The starting design is a nanobody that lies across a helix of its target, an acylphosphatase from Lactobacillaceae, and reaches the neighbouring loops with its framework. All structures and outcomes here are computed predictions, not laboratory measurements.

The target sequence is MITNEIIVHGLVQGVGFRFMTKLVADQLHVFGTVENLANGDVRIVAQADSETMTHFLTKIKASPSPSGHVETMQVRELTDVQPLHSFRVTG

The starting nanobody is EVKLVESGGGLVQPGGSLRLSCAASGSSFILYLMGWYRQTPGKQRDLVADILSEGDTDYGDSVKGRFTISRDNTKNTVYLQMNSLKPEDTAVYYCYGVLTVDRHYWGQGTQVTVSS

Predicted starting complex, target first:
């Protein structure tokens, strides 16, 4: 189990990105959260095994939303994270 | 095969209202997400609103506070209430549905024209 924080920069707010991220997470069994940040970025916390995390990140980078576009993603591993059991849109 | 059929478009004066409907046929499963996109000639489709099967909603910035999306899961139908319409809302409105990450569906579109 790996837990990552992913900061997504691009055309990612107001374009359905968070809801489609939740769809991808639910279908792949990724747990965590997604929220809009004040600076226009999207913050994702994702917890999954290594193989699943790779698939998740690939889907997110390609933009799961028809009208969204990902310019950059910054991925940082989080430590000391408790196991999560759902994926939620928090902000 | 899932098919999405829109209705409710038309010509309306600025400040007016319209209600769009879109029914999904050919699926016994509730669609995970339903929503509306719109397109003007020469431009890409832009998100208007979407709604999850559990009822959570999201809106494009230009329509927040004026448009309301809702759904009836027993009819597999999504609605868009459009109030305070402006000329810039003139577009073809497409119903959009998602069953899975790989199963996405588009309607044929319904024209909305806001003109005095």

Numbering is sequential along each chain, with no antibody scheme. The binder's Leu33, Asp50, Leu52 and Asp58 surround the target's Phe19, and Asp58 also forms a salt bridge with Arg18. In CDR3, Val98 and Val101 lie along the target's helix, while Asp102 pairs with its Lys59. Each variant mutates the baseline, the best binder so far.

Can you tell me if leucine 33 to glutamine, aspartate 50 to isoleucine and leucine 52 to glutamine compromise predicted binding? Yes, severely, and no reliable pose emerges. All three original residues pack against the target's Phe19, and polar amides are probably poor substitutes for leucines beside that ring.

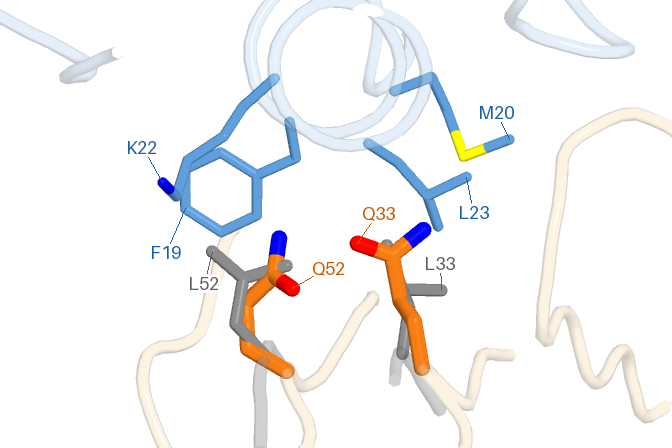
Leucines 33 and 52 to glutamine near the target's Phe19 and Lys22, with old side chains gray, new ones orange and target residues blue. Only one of the repeated predictions is pictured each time, with dashes for its possible hydrogen bonds; the discussion ignores those that don't recur across predictions.

Would glutamate 54 to aspartate, threonine 100 to glutamate and valine 101 to serine make predicted binding worse or better? Much worse, with no dependable placement. The first two only graze the target, but Val101 rests on its Leu23, Val24 and Gln27, a largely greasy patch that serine may cover poorly.

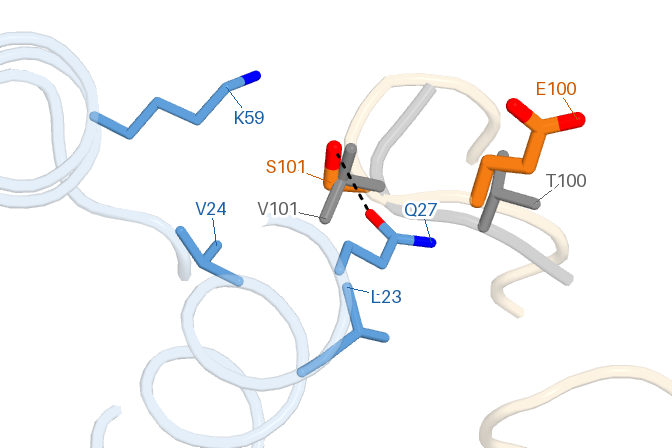
Valine 101 to serine and threonine 100 to glutamate near the target's Leu23, Val24 and Gln27.

Could leucine 33 to isoleucine, leucine 52 to phenylalanine and valine 98 to leucine cost the binder some modelled grip? Yes, a great deal, and its position becomes uncertain. The replacements are all hydrophobic, which suggests that shape also matters against the target's Phe19, Met20 and Leu23.

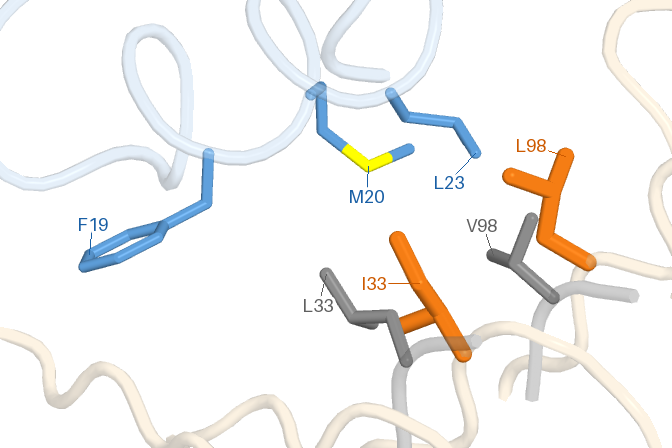
Valine 98 to leucine and leucine 33 to isoleucine near the target's Phe19, Met20 and Leu23.

Do leucine 52 to tyrosine, aspartate 56 to glutamate and tyrosine 59 to valine compromise predicted binding? Yes, heavily, leaving no trustworthy pose. The binder's Asp56 and Tyr59 have little or no contact, so suspicion falls on a bulky ring replacing Leu52 against the target's Phe19 and Lys22.

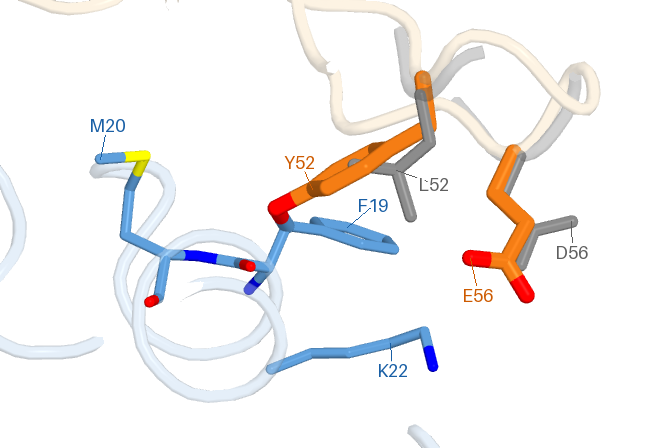
Leucine 52 to tyrosine and aspartate 56 to glutamate near the target's Phe19 and Lys22.

Hypothetically, would aspartate 58 to arginine and tyrosine 96 to arginine worsen or improve computed binding? They worsen it greatly, and the binder finds no clear position. A positive charge replaces the acid facing the target's Arg18, inviting repulsion, and the ring that rests on its Pro66 disappears.

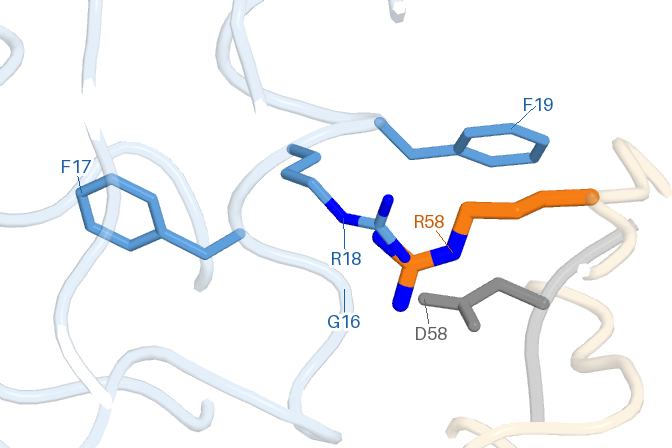
Aspartate 58 to arginine near the target's Arg18 and Phe19.

Could aspartate 56 to glutamate and threonine 100 to serine loosen the predicted grip? No, it stays about as before, and the baseline stands. The longer Glu56 settles against the target's Phe19, while Ser100 skims Leu23 and Gln27 as threonine does. These peripheral positions seem to accept conservative changes.

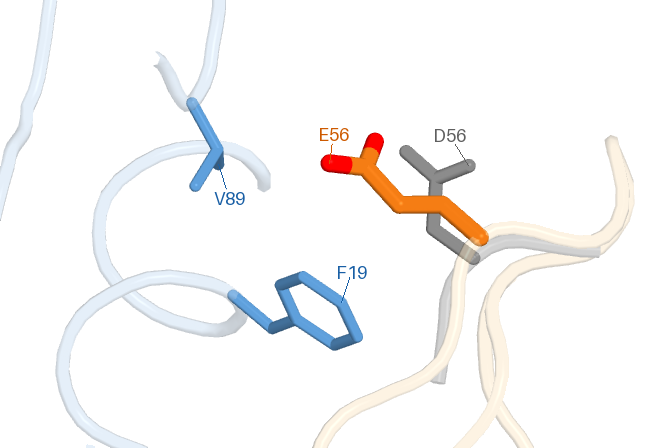
Aspartate 56 to glutamate near the target's Phe19 and Val89.

Do tyrosine 32 to serine, aspartate 58 to glutamate and threonine 100 to serine compromise predicted binding? They don't; they strengthen it, and all three enter the baseline. Ser32 gives up tyrosine's hydrogen bond to the target's Asp26 but stays on Leu23, which the binder's Leu33 now also reaches. Glu58 keeps the Arg18 salt bridge and Phe19 contact. Less bulk at 32 may help the binder settle, though no mutation is tested alone.

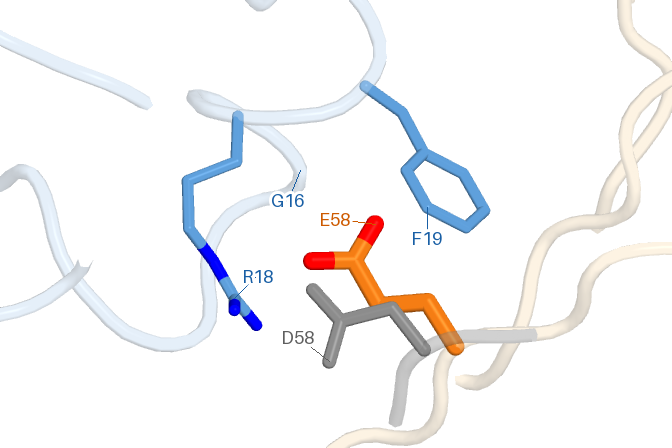
Aspartate 58 to glutamate near the target's Arg18 and Phe19.

Would leucine 33 to phenylalanine and serine 100 to arginine make modelled binding worse or better? Far worse. Phe33 adds the target's Met20 to Phe19 and Leu23, and Arg100 merely brushes Gln27, but the binder's Asp102 loses its salt bridge to Lys59. The larger ring or the new charge may disturb CDR3.

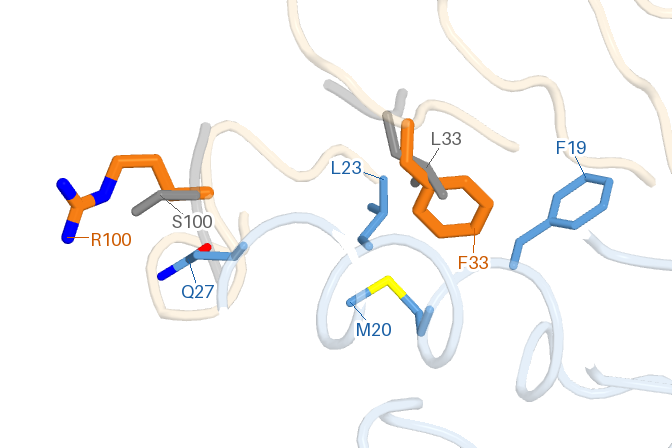
Leucine 33 to phenylalanine and serine 100 to arginine near the target's Phe19, Met20, Leu23 and Gln27.

Could glutamate 58 to valine and valine 101 to tyrosine cost some predicted grip? Yes, much of it, and no convincing pose remains. Valine cannot form a salt bridge with the target's Arg18, and tyrosine may be too large for the site beside its Val24 and Gln27.

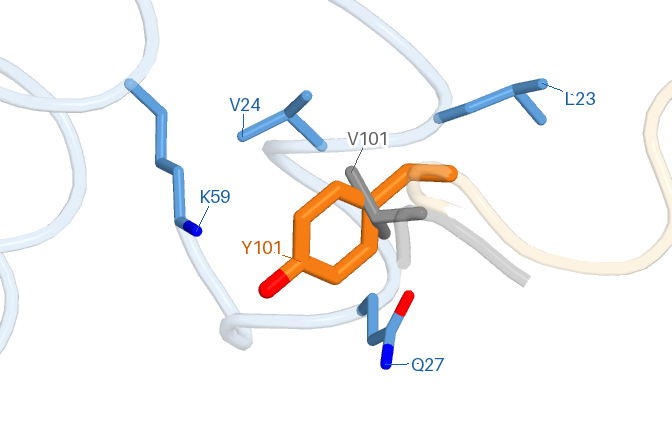
Valine 101 to tyrosine near the target's Leu23, Val24 and Gln27.

Do aspartate 50 to isoleucine, glutamate 58 to leucine and tyrosine 96 to valine compromise computed binding? Yes, badly, with no reliable placement. Together they remove two acids near the target's Phe19, one of them paired with Arg18, and the ring on its Pro66. Their effects cannot be separated here.

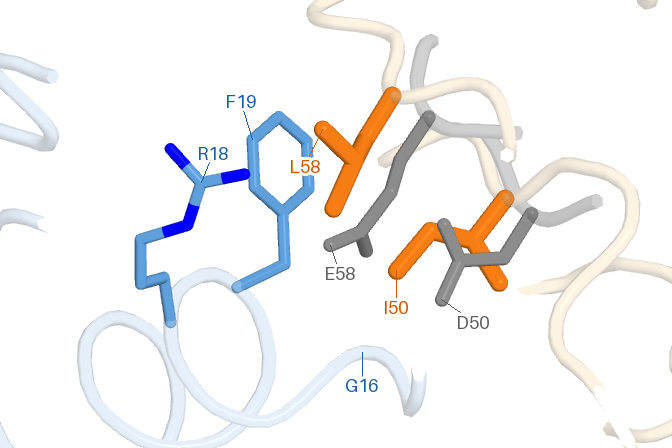
Glutamate 58 to leucine and aspartate 50 to isoleucine near the target's Gly16, Arg18 and Phe19.

Would valine 98 to methionine and valine 101 to leucine leave predicted binding worse or better? Much worse. Met98 keeps the target's Leu23 but loses Met20, which the binder's Leu33 and Tyr96 pick up. Leu101 retains valine's contacts, and the binder's Arg45 gains a backbone hydrogen bond to Ser67. These contacts do not explain so large a drop.

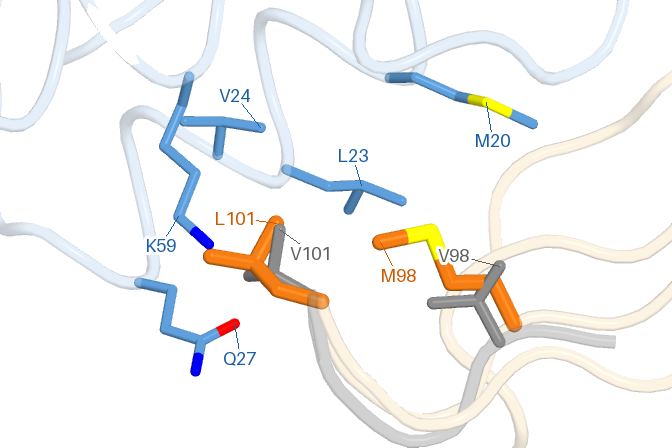
Valine 101 to leucine and valine 98 to methionine near the target's Met20, Leu23 and Val24.

Could threonine 57 to glutamate and glutamate 58 to glutamine weaken the modelled grip? Yes, it loosens. Position 57 hardly meets the target either way. Gln58 stays on the target's Phe19 but trades the Arg18 salt bridge for a hydrogen bond, perhaps losing attraction with nothing to compensate.

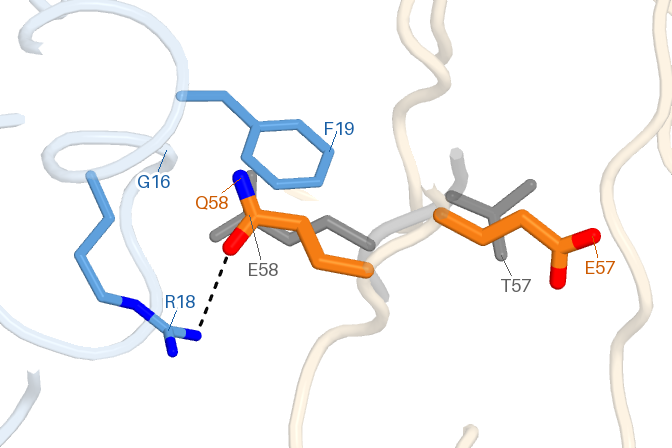
Glutamate 58 to glutamine and threonine 57 to glutamate near the target's Arg18 and Phe19.

Do aspartate 50 to methionine, aspartate 56 to leucine and valine 101 to isoleucine compromise predicted binding? No, it is about the same, and the baseline stays. Met50 sits more fully on the target's Gly16 and Phe19, and Leu56 keeps Phe19, but the binder's Leu33 loses that ring. Ile101, branched like valine, preserves the Val24 and Gln27 contacts.

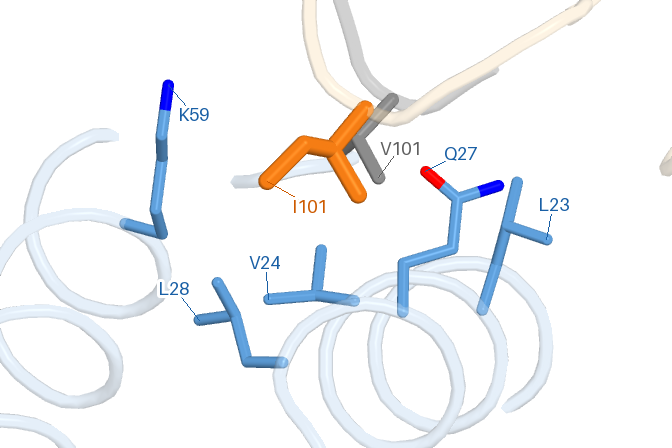
Valine 101 to isoleucine near the target's Val24 and Gln27.

Would threonine 57 to tyrosine and glutamate 58 to leucine make computed binding worse or better? Better, and both join the baseline. Tyr57 only grazes the target's Phe19. Leu58 gives up the salt bridge yet packs against Arg18, Phe19 and Val89, so hydrophobic contact apparently can replace charge pairing. The framework also engages: Tyr37 hydrogen-bonds to the backbone of the target's Val15, Gln44 meets Leu11, and Arg45 makes a backbone hydrogen bond to Ser67. The earlier setback with Leu58 may therefore reflect its companion mutations.

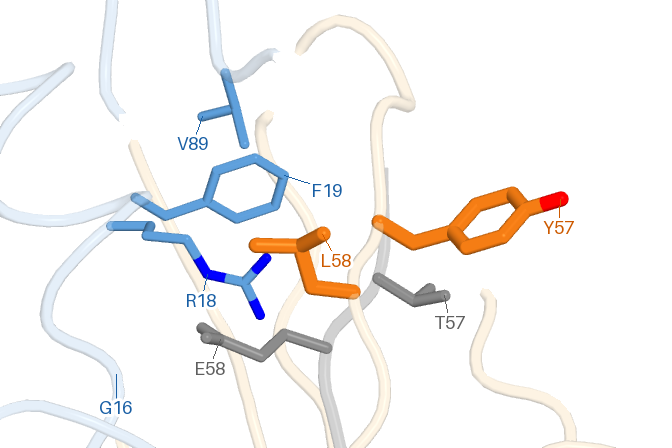
Glutamate 58 to leucine and threonine 57 to tyrosine near the target's Arg18, Phe19 and Val89.

Could aspartate 50 to glycine, leucine 58 to tyrosine and aspartate 102 to asparagine cost some predicted grip? Yes, it loosens sharply. Gly50 scarcely reaches the target's Phe19, Tyr58 leaves Arg18 and Val89 for Gly16, and Asn102 offers Lys59 only a hydrogen bond. New contacts form along the helix, but the framework's Val15 hydrogen bond and Leu11 contact vanish, suggesting a shifted binder.

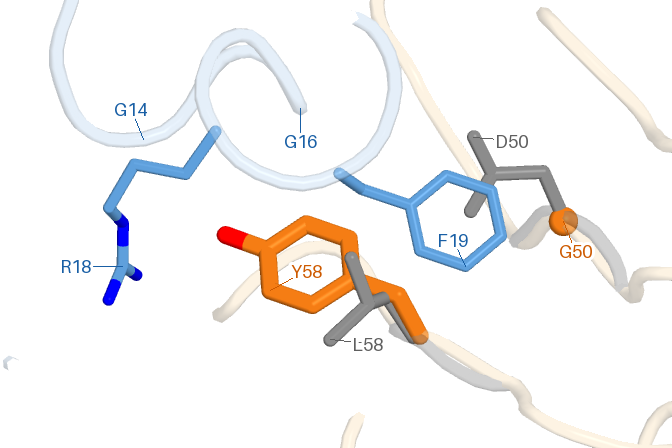
Leucine 58 to tyrosine and aspartate 50 to glycine near the target's Gly16, Arg18 and Phe19, with the old binder laid onto the new pose.

Do tyrosine 57 to threonine and leucine 58 to aspartate compromise modelled binding? Yes, they weaken it. Position 57 stays marginal, while Asp58 restores the salt bridge to the target's Arg18 but misses Val89. The framework loses hydrogen bonds to the target's Gly14 and Val15 and its contact with Leu11, which the charge pair evidently does not repay.

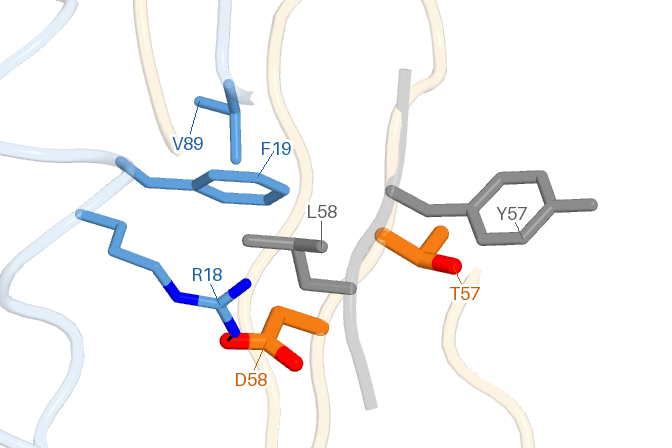
Leucine 58 to aspartate and tyrosine 57 to threonine near the target's Arg18, Phe19 and Val89.

Would serine 32 to tyrosine and leucine 52 to tyrosine make predicted binding worse or better? Far worse. Tyr32 stays on the target's Leu23, and Tyr52 hydrogen-bonds to the Phe19 backbone but loses Lys22. The binder's Leu33 slips from Leu23 to Met20, and the framework's Val15 hydrogen bond and Leu11 contact again disappear. The added bulk may displace the binder.

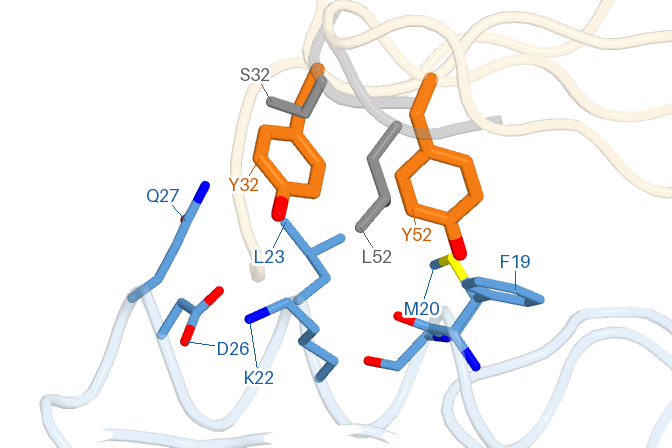
Leucine 52 and serine 32 to tyrosine near the target's Phe19, Lys22 and Leu23.

Could aspartate 56 to glycine, leucine 58 to lysine and aspartate 102 to glutamine loosen the computed grip? Yes, drastically, and no pose can be trusted. Asp56 is peripheral, but lysine brings like charge toward the target's Arg18, and glutamine cannot keep the salt bridge to its Lys59. Both plausibly contribute.

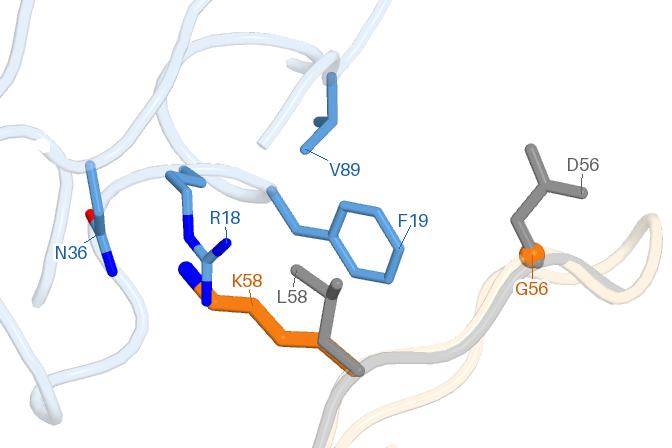
Leucine 58 to lysine and aspartate 56 to glycine near the target's Arg18, Phe19 and Val89, with the variant laid onto the earlier design's pose.

Do serine 32 to tyrosine and leucine 58 to glutamate compromise predicted binding? Yes, greatly. Tyr32 touches the target's Leu23 without regaining the Asp26 hydrogen bond, and Glu58 pairs with Arg18 but leaves Val89. Although the binder's Tyr37 now reaches Ser67, the framework's hydrogen bonds to Val15 and Ser67 and its Leu11 contact are lost, which probably outweighs the salt bridge.

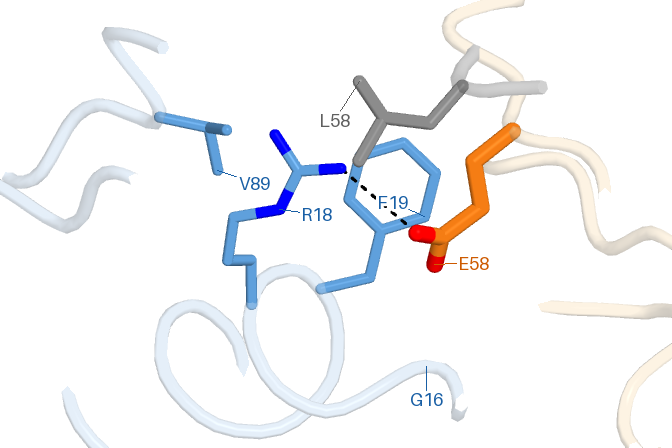
Leucine 58 to glutamate near the target's Arg18, Phe19 and Val89.

The best design carries Ser32, Tyr57, Leu58 and Ser100. It has a confidently modelled interface and is predicted to bind far better than the start.

Its sequence is EVKLVESGGGLVQPGGSLRLSCAASGSSFILSLMGWYRQTPGKQRDLVADILSEGDYLYGDSVKGRFTISRDNTKNTVYLQMNSLKPEDTAVYYCYGVLSVDRHYWGQGTQVTVSS

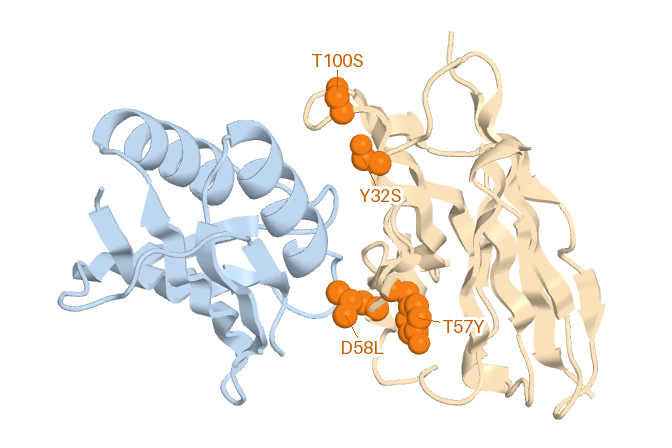
The final complex, with the target pale blue, the binder pale orange and side chains that differ from the start as orange spheres.

The predictions favor moderately sized hydrophobic side chains on this target's helix. The binder's Leu33 and Leu52 flank the target's Phe19, Val98 covers Met20 and Leu23, and valine or isoleucine at 101 meets Val24 and Gln27. Leucine at 58, together with Tyr57, is preferred to an acid and reaches across the target's Arg18, Phe19 and Val89. Serine is favored over tyrosine at 32, while aspartate and methionine both appear acceptable at 50. The predictions also favor keeping Asp102 opposite the target's Lys59, Tyr96 and Trp106 on its Pro66, and the framework's hydrogen bonds to its Gly14, Val15 and Ser67.

They disfavor positive charge facing the target's Arg18, aromatic rings at binder positions 33, 52, 58 and 101, longer side chains at 98, and neutral amides at 102. Because the mutations always come in groups, each of these preferences remains an inference.